The target is the DUF1579 domain-containing protein from Hyphomonadaceae.

Target sequence: MRALLLALAILLTPVAANAQTPPDTAAQHAAMERLTPLVGRWEGIAAVQVPHAITVYQTEDVTTALEGAVMLVRGAGFGTAEHTGDPVFDALAVISYDDQRRMYEFRAYAMGRATTATGEFLGDGQFRWSINPGGPVRIRYTITFTNDTWNEVGEMSSDGGTTWRQTIDLNLHRAP

Starting binder, a nanobody: EVQLVESGGGLVQAGGSLRLSCVASGITLNSLVMAWYRQPPGNERDWVATIFLETTFYADSVKGRFTVSRDNAKNTLYLQMNSLEPEDTATYYCWDFDRNIWGQGTLVTVSS

Predicted starting complex, target first:
């Protein structure tokens, strides 16, 4: 009964003539598999530069869902190395791959706020996600990772991407 | 209709300070990215500052003098403007990136 209802719900989705290409789920899974070295628990230090230099003790908990089609990244930042007290930063990103646009999509949610970002590989072990909100502002984060290390550098441009200022330098290692 | 409303503008002497506020009607200001822009008389709208979560970014012309912040309890975006100069004279607008909406603007006039 429930399995039949789920199949019926899928079949009731209207398909306009020549309006849609079917999802390429093989491409989606292949793209998401490239991010699997990030799966697991991580901890380390973020050096935040703007407006003032501060140190944040950060954790990341990375899992997958829907048989690897979606990745969940839970990040939290603390004022102490023991991760005690309320986090100063607490976030969730939901990452998927848009096979039509050939881009990763992020829905990022933090402290009651949300935004949508996009991502792409720059090369093996180097992934960039960005927010381009119009005007001259460009915001980007470049993750350089191995199986055991995760560095992430945040940058902003206020001149359309001609010059960049570093905003954060995050360095993580595997947590137990 | 969702609107952003700026307030706190006015006439101030050079060297003075003002704090601008931005609130939304009918929604919570919950976009991760919010910004301040300004339009000097007879000129185009210029970027002033952006806030992404707790990370802040400033145009070179205002760096060290202006501070953008949020107050979750008051659902308000702020622009604290210190050491004001006559070239800061402009209509100031807040902008919600995710909704792509602008406020009506608030005029700041800095006199010598």
């Amino acid at each position: 009964m429930r399995a039949l209802l789920l199949a019926l719900a899928i079949l009731l989705t209207p398909v306009a003539a020549n309006a849609q290409t079917p999802p390429d789920t093989a491409a989606q899974h292949a793209a998401m598999e490239r991010l699997t070295p990030l799966v697991g628990r991580w901890e380390g230090i973020a050096a935040v530069q703007v407006p003032h230099a501060i140190t944040v003790y950060q954790t990341e908990d990375v899992t997958t869902a829907l048989e690897g089609a979606v990745m969940l990244v839970r990040g939290a930042g603390f004022g102490t190395a023991e991760h005690t007290g309320d986090p100063v930063f607490d976030a969730l990103a939901v990452i998927s791959y848009d096979d039509q646009r050939r881009m990763y999509e992020f829905r990022a949610y933090a402290m009651g706020r949300a935004t949508t970002a996009t991502g792409e590989f720059l090369g093996d072990g180097q992934f960039r996600w960005s927010i381009n909100p119009g005007g001259p502002v460009r915001i980007r984060y470049t993750i350089t990772f191995t199986n055991d290390t995760w560095n992430e550098v945040g940058e902003m441009s206020s001149d359309g991407g001609t010059t960049w200022r570093q905003t954060i330098d995050l360095n993580l290692h595997r947590a137990p | 209709e969702v609107q952003l409303v700026e307030s706190g503008g006015g006439l101030v002497q050079a060297g003075g300070s003002l704090r601008l506020s931005c609130v939304a009607s009918g929604i919570t200001l919950n976009s991760l990215v919010m910004a301040w822009y300004r339009q000097p008389p007879g000129n185009e709208r210029d970027w002033v500052a952006t806030i992404f979560l707790e990370t802040t970014f400033y145009a070179d012309s205002v760096k060290g003098r202006f501070t953008v912040s949020r107050d979750n309890a008051k659902n308000t975006l702020y622009l604290q403007m210190n050491s004001l100069e006559p070239e800061d004279t402009a209509t100031y607008y807040c902008w919600d990136f995710d909704r792509n909406i602008w406020g009506q603007g608030t005029l700041v006039t800095v006199s010598s």

Every structure and every binding outcome below is computed, not measured, so read each effect as a prediction from modelled complexes.

### Design 1: Glu54 to Leu

Counting residues straight along the chain, Glu54 sits in CDR2 of the binder. The mutation swaps a negatively charged side chain for a greasy one. What Glu54 touches is unknown, because the starting model gives no reliable placement on the target.

The predicted affinity of the Glu54 to Leu variant, set against the starting design, comes out behind. The start stays the best design so far. The variant has no trustworthy placement either, so there are no contacts to explain the drop.

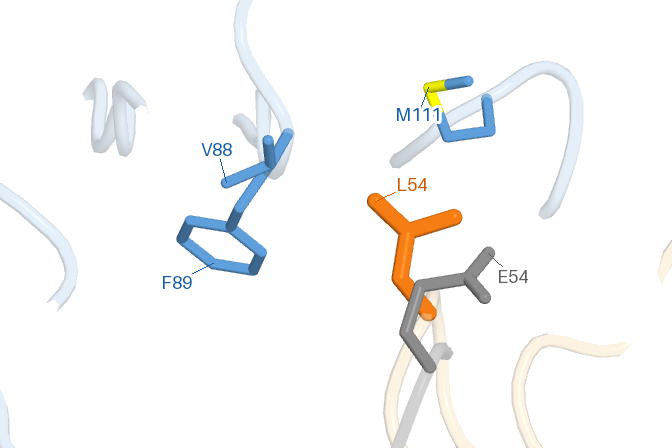
Glu54 to Leu in close-up, with the old side chain gray, the new one orange and target residues Val88, Phe89 and Met111 blue. Here and below, any dashes link polar atoms that lie close in one sampled model; a bond that most other predictions lack is treated as absent in the text.

### Design 2: Thr50 to Trp

Thr50 is also in the binder's CDR2. This mutation replaces a small polar side chain with the largest aromatic one, again starting from a complex whose contacts can't be read.

In the presence of Thr50 to Trp, binding to the target is predicted to be diminished, and the starting design carries on. The new model is no more settled than the old one. A bulky ring may be hard to fit here, but no contacts back that up.

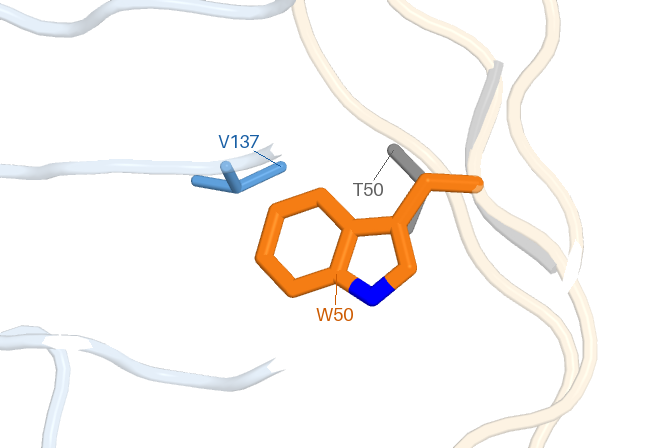
Thr50 to Trp in close-up, with the old binder laid onto the new pose and target residue Val137 drawn.

### Design 3: Ser31 to Arg

Ser31 is in CDR1. The mutation trades a small, neutral side chain for a long, positively charged one. As before, the model can't say what the serine touches.

As long as Ser31 to Arg is included, the binder is expected to underperform the best design so far, which is still the start. The placement remains unreliable, so the cause is open.

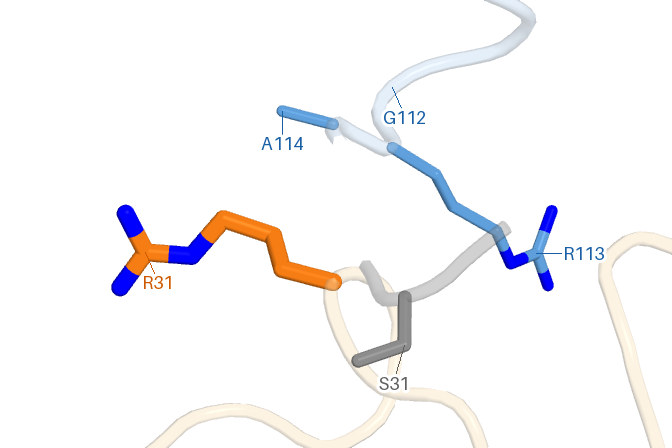
Ser31 to Arg in close-up, with target residues Gly112, Arg113 and Ala114 drawn.

### Design 4: Phe97 to Lys

Phe97 sits in CDR3, the loop that often dominates a nanobody's binding. The mutation takes away an aromatic ring and puts in a long, positively charged chain. The phenylalanine's contacts are unknown, for the same reason as above.

The complex between the target and the Phe97 to Lys variant is predicted to bind far more tightly than the starting design, so Lys97 is carried forward. The model now shows a readable interface, in which the Lys97 side chain hydrogen-bonds to the backbone of the target's Thr116. A likely reason is that lysine can make a polar contact phenylalanine's side chain can't.

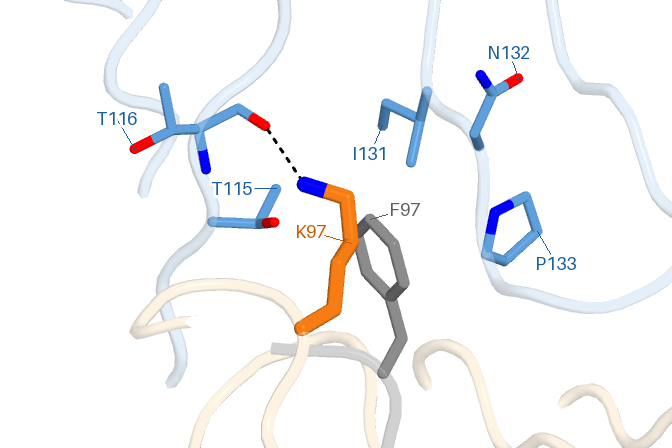
Phe97 to Lys in close-up, with target residues Thr115, Thr116, Ile131, Asn132 and Pro133 drawn.

### Design 5: Asp98 to Glu

Next door in CDR3, Asp98 is busy. It forms a salt bridge with the target's Arg107, rests against Thr115, and hydrogen-bonds to both the side chain and the backbone of Thr116. The mutation keeps the negative charge and lengthens the side chain by one carbon.

In the Asp98 to Glu variant, predicted recognition of the target is poorer, and Asp98 stays. Glu98 keeps the salt bridge and the bond to the Thr116 backbone, and it adds contacts with Ala114 and Thr115. Lys97 also gains a hydrogen bond to Thr115, while the binder's Trp47 loses its contact with Gly134. This tally doesn't clearly explain the drop; perhaps the longer side chain disturbs a close fit.

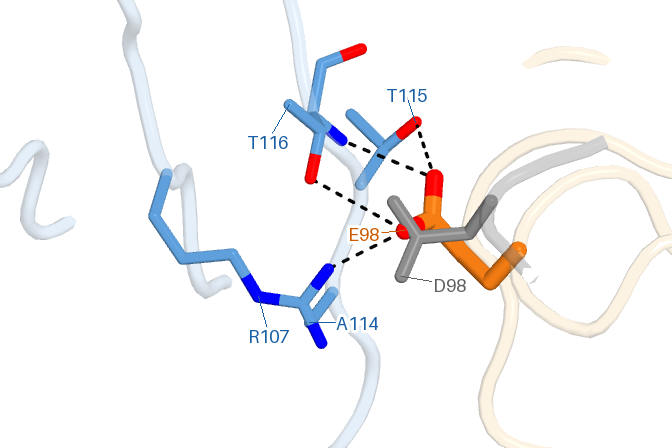
Asp98 to Glu in close-up, with target residues Arg107, Ala114, Thr115 and Thr116 drawn.

### Design 6: Leu32 to Trp

Leu32, in CDR1, lies against the target's Arg113, Ala114 and Thr115, and its backbone pairs with that of Ala114. The mutation exchanges a mid-sized greasy side chain for a large aromatic one.

The predicted affinity of the Leu32 to Trp variant, set against the best design so far, comes out ahead, so Trp32 is carried forward. It keeps the leucine's contacts and extends them to Ala108, Ala110 and Ile131, and its side chain hydrogen-bonds to the backbone of Arg113. Leu53 of the binder also reaches Arg113. The tryptophan's larger surface is the probable reason.

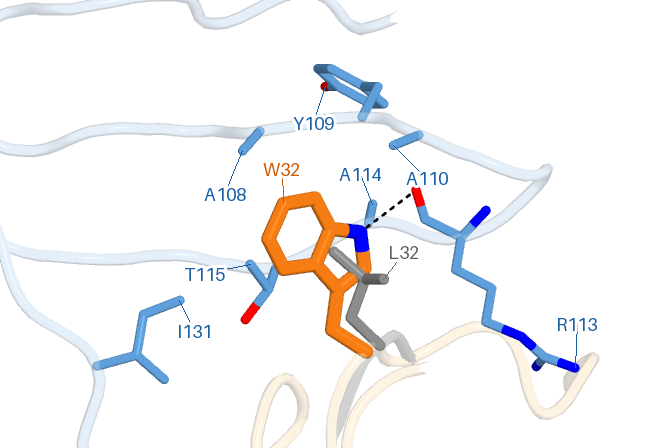
Leu32 to Trp in close-up, with target residues Ala108, Tyr109, Ala110, Arg113, Ala114, Thr115 and Ile131 drawn.

### Design 7: Val33 to Gly

Val33, the next residue in CDR1, rests against the target's Pro133. The mutation removes its side chain altogether.

In the presence of Val33 to Gly, binding to the target is predicted to be greatly enhanced, and Gly33 is carried forward. Gly33 itself has only a marginal contact with Pro133. Instead, the binder's Thr50 now hydrogen-bonds to the backbone of Gly134 and touches both Gly134 and Val137. There is a price: Asn30 loses its backbone pairing with Ala114, and Trp32 loses Ala108 and its bond to the Arg113 backbone. Plausibly, removing the valine's bulk lets its neighbours settle closer.

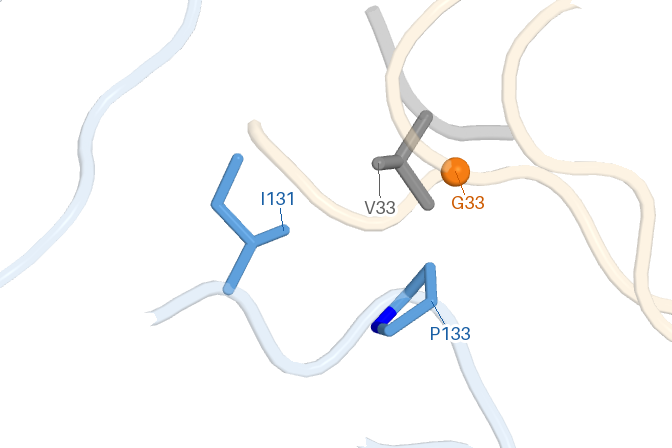
Val33 to Gly in close-up, with target residues Ile131 and Pro133 drawn.

### Design 8: Phe57 to Trp

Phe57, in CDR2, sits against the target's Val137, Met156 and Ser158. The mutation keeps an aromatic side chain but makes it bigger.

As long as Phe57 to Trp is included, the binder is expected to underperform the best design so far, so Phe57 stays. Trp57 holds Val137 and Met156 but not Ser158. Trp47 loses Val137 and Thr50 loses Gly134, although Asn30 and Trp32 regain the contacts given up in the previous design. The wider ring system may simply be too large for this spot.

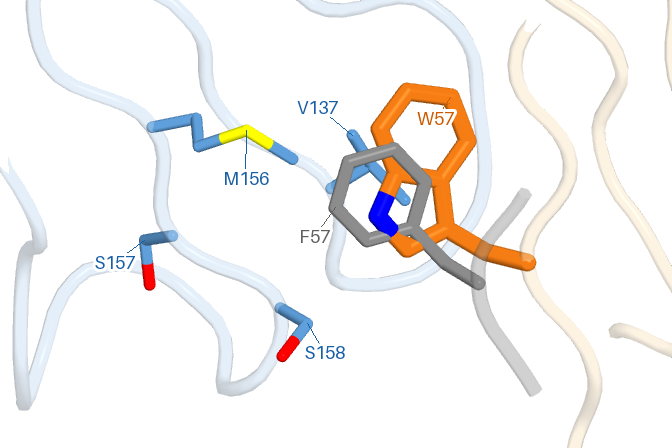
Phe57 to Trp in close-up, with target residues Val137, Met156, Ser157 and Ser158 drawn.

### Design 9: Phe57 to Asn

This is the same position and the same starting contacts: Val137, Met156 and Ser158. Now the ring gives way to a small, polar side chain.

The complex between the target and the Phe57 to Asn variant is predicted to bind far less tightly than the best design so far, and Phe57 stays again. Asn57 keeps only Val137, and Thr50 loses Gly134. Asn30 and Trp32 regain the same contacts as in the last design, which evidently doesn't compensate. Asparagine is probably too small and too polar to cover Met156.

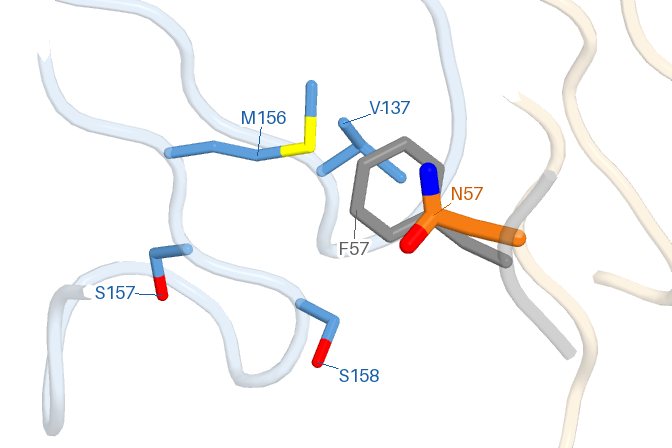
Phe57 to Asn in close-up, with target residues Val137, Met156, Ser157 and Ser158 drawn.

### Design 10: Trp95 to Val

Trp95, at the start of CDR3, lies against Pro133 and Gly134 in a target loop. The mutation replaces the big aromatic with a small aliphatic side chain.

In the Trp95 to Val variant, predicted recognition of the target is far poorer, so Trp95 stays. Val95 makes no lasting contact with the target. Trp32, Trp47 and Thr50 lose Ala110, Val137 and Gly134 respectively, and the binder's Arg99 ends up near the target's Arg107, positive facing positive. Lys97 does gain Gly134. The likeliest reason is that valine lacks the aromatic bulk to support this region.

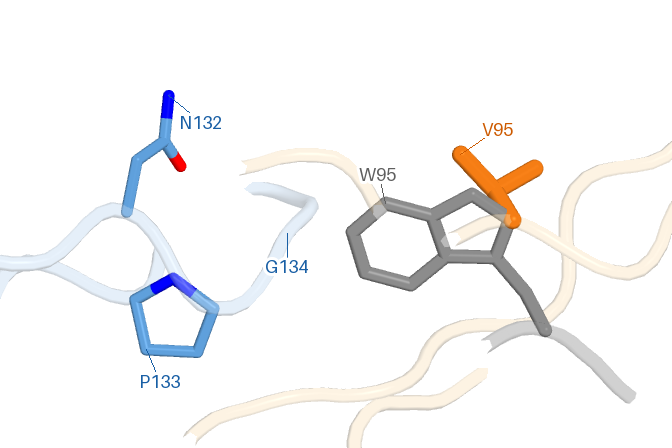
Trp95 to Val in close-up, with target residues Asn132, Pro133 and Gly134 drawn.

### Design 11: Trp32 to Leu

This mutation revisits CDR1 and puts back the original leucine, now with Gly33 beside it. In the best design so far, Trp32 touches Ala110, Arg113 and Thr115.

The predicted affinity of the Trp32 to Leu variant, set against the best design so far, comes out behind, and Trp32 stays. Leu32 touches Arg113, Ala114 and Thr115 and pairs with Ala114 through its backbone. Some neighbours gain contacts, but Thr50 no longer packs against Gly134 and Val137, and Phe57 loses Ser158. As before, the tryptophan's greater surface is the simplest explanation.

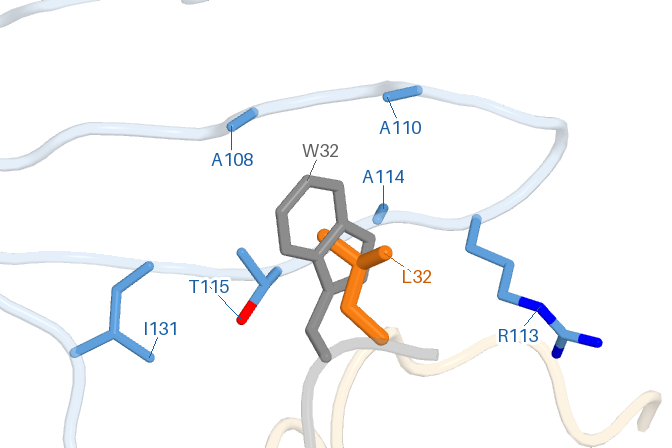
Trp32 to Leu in close-up, with target residues Ala108, Ala110, Arg113, Ala114, Thr115 and Ile131 drawn.

### Design 12: Thr55 to Ile

Thr55, in CDR2, rests against the target's Met156. The mutation makes it larger and fully greasy.

In the presence of Thr55 to Ile, predicted binding to the target appears unaffected, and the best design so far keeps its threonine. Ile55 holds Met156 and adds Val50, a sensible greasy pairing. It seems to add little to the overall prediction.

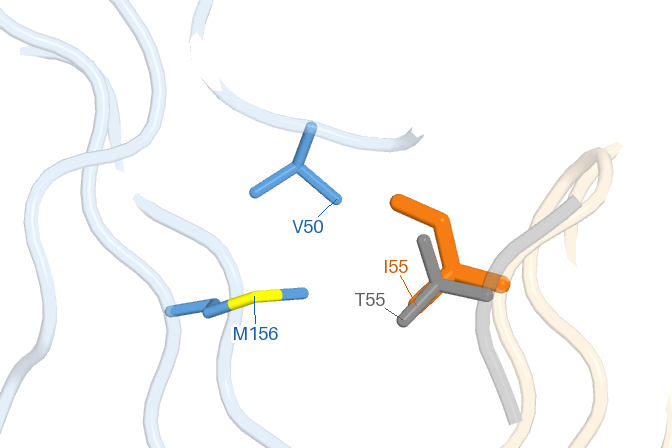
Thr55 to Ile in close-up, with target residues Val50 and Met156 drawn.

### Design 13: Phe52 to Arg

Phe52, in CDR2, is surrounded by greasy target residues: Ile131, Pro133, Ile139 and Met156. The mutation puts a long, positively charged side chain there.

As long as Phe52 to Arg is included, the binder is expected to fall far short of the best design so far, so Phe52 stays. The model no longer gives a dependable placement, so there are no new contacts to read. A positive charge is likely a poor match for such a greasy patch.

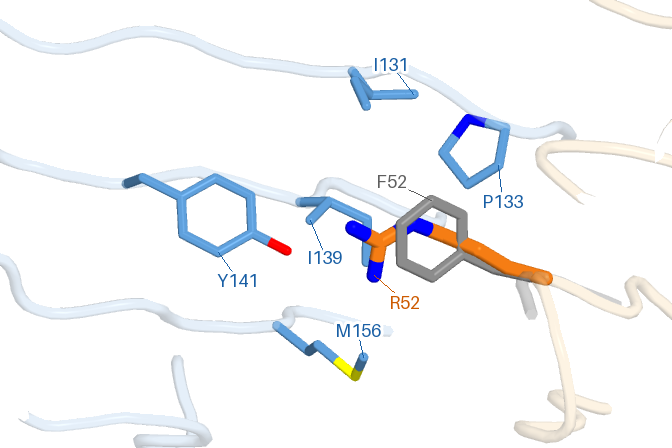
Phe52 to Arg in close-up, with the variant laid onto the earlier design's pose and target residues Ile131, Pro133, Ile139, Tyr141 and Met156 drawn.

### Design 14: Phe52 to Tyr with Arg99 to Ile

Two mutations arrive together. Phe52, with the contacts just listed, gains a hydroxyl group by becoming tyrosine. In CDR3, Arg99, which has no lasting contact with the target, becomes a neutral, greasy isoleucine.

The complex between the target and the variant carrying both is predicted to bind more tightly than the best design so far, and both are carried forward. Tyr52 keeps Ile131, Pro133 and Ile139, gives up Met156, and hydrogen-bonds to the target's Tyr141. Ile99 only grazes Arg113. In CDR1, Ile27 now packs against Arg113, while Thr28 bonds to the Gly112 backbone through its side chain and to Arg113 through its own backbone. The tyrosine's new bond may help, but nothing here separates the two mutations.

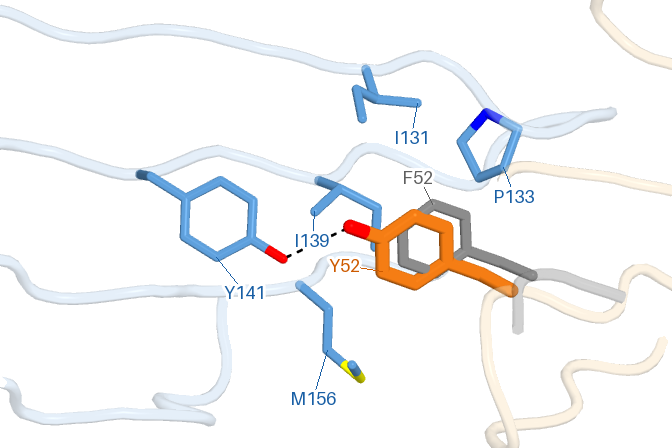
Phe52 to Tyr in close-up, with target residues Ile131, Pro133, Ile139, Tyr141 and Met156 drawn.

### Design 15: Asp96 to Tyr

Asp96, in CDR3, forms a salt bridge with the target's Arg113. The mutation replaces its negative charge with a large, neutral aromatic.

In the Asp96 to Tyr variant, predicted recognition of the target is far poorer, so Asp96 stays. Tyr96 finds no stable partner, and the new contacts of Ile27 and Thr28 disappear. Trp32 moves onto Arg113 and Ala114, while the binder's Arg70 now sits near Arg113 with the same charge. Losing the negative partner for Arg113 is the likely reason.

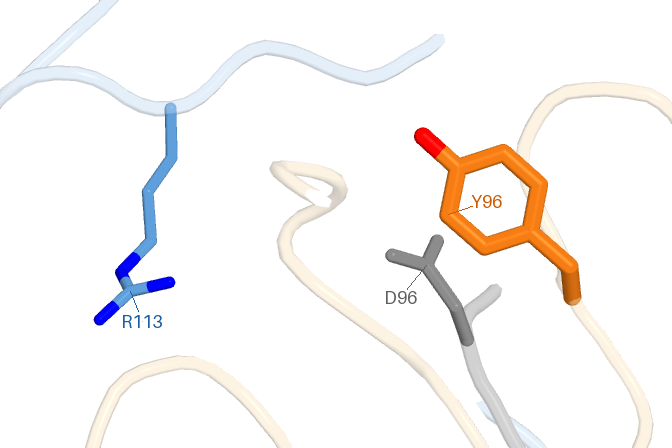
Asp96 to Tyr in close-up, with target residue Arg113 drawn.

### Design 16: Phe57 to Met

Back in CDR2, Phe57 still touches Val137, Met156 and Ser158. This time the ring is replaced by a flexible, greasy chain.

The predicted affinity of the Phe57 to Met variant, set against the best design so far, comes out even, and Phe57 is kept. Met57 holds Val137 and Met156 and lets go of Ser158, while Trp32 gains Arg113. Greasy contact with the first two residues may be what counts most here.

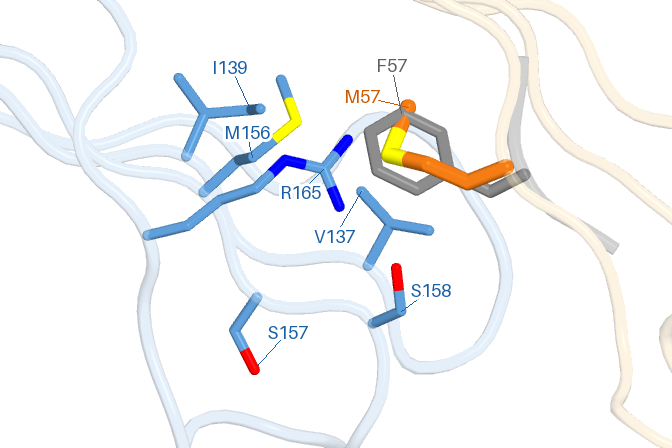
Phe57 to Met in close-up, with target residues Val137, Ile139, Met156, Ser157, Ser158 and Arg165 drawn.

### Design 17: Trp95 to Phe

Trp95 again lies against Pro133 and Gly134. The mutation keeps an aromatic ring but a smaller one.

In the presence of Trp95 to Phe, predicted binding to the target appears unaffected, and the best design so far keeps Trp95. Phe95 has no lasting contact of its own, and Thr28 loses its bond to the Gly112 backbone, but Trp32 gains Ala108 and Arg113. An aromatic ring may be enough at this position, though the contacts don't show how.

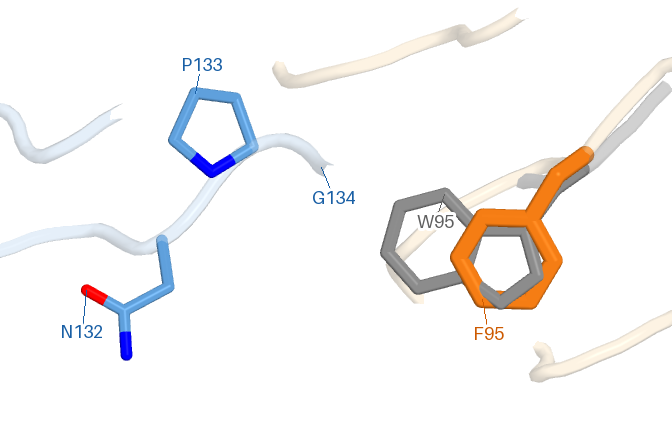
Trp95 to Phe in close-up, with target residues Asn132, Pro133 and Gly134 drawn.

### The overall best

The best design overall is the one from Design 14, carrying Trp32, Gly33, Tyr52, Lys97 and Ile99. It is predicted to bind far better than the start.

Final binder sequence: EVQLVESGGGLVQAGGSLRLSCVASGITLNSWGMAWYRQPPGNERDWVATIYLETTFYADSVKGRFTVSRDNAKNTLYLQMNSLEPEDTATYYCWDKDINIWGQGTLVTVSS

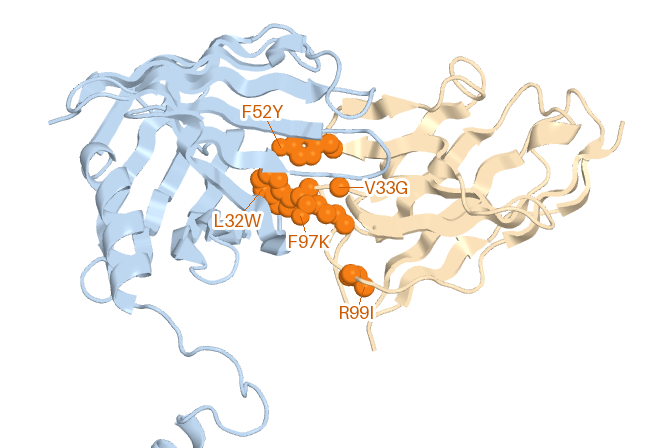
The whole final complex, with the target pale blue, the binder pale orange and the side chains that differ from the start shown as orange spheres.

### What this target wants from a binder

The predictions favor a broad aromatic and greasy surface with a few well-placed polar groups. In CDR1, position 32 wants a large aromatic: tryptophan beats leucine in both comparisons. Position 33 favors glycine over valine.

In CDR2, position 52 wants an aromatic that can sit among Ile131, Pro133 and Ile139. Tyrosine looks good there, though it was only tested alongside Ile99, and arginine is one to avoid. Position 57 wants a greasy side chain of moderate size: phenylalanine and methionine come out even, tryptophan is worse and asparagine far worse. Position 55 tolerates either threonine or isoleucine.

In CDR3, position 95 favors an aromatic, with tryptophan and phenylalanine level and valine far behind. Asp96 should keep its negative charge to face Arg113. Lys97 supplies polar contacts to Thr115 and Thr116, and Asp98 is preferred over the longer glutamate. Ile99 carries the same doubt as Tyr52.

The losses at positions 31, 50 and 54 argue against arginine, tryptophan and leucine there, respectively, but only tentatively, since those models never settled on a placement.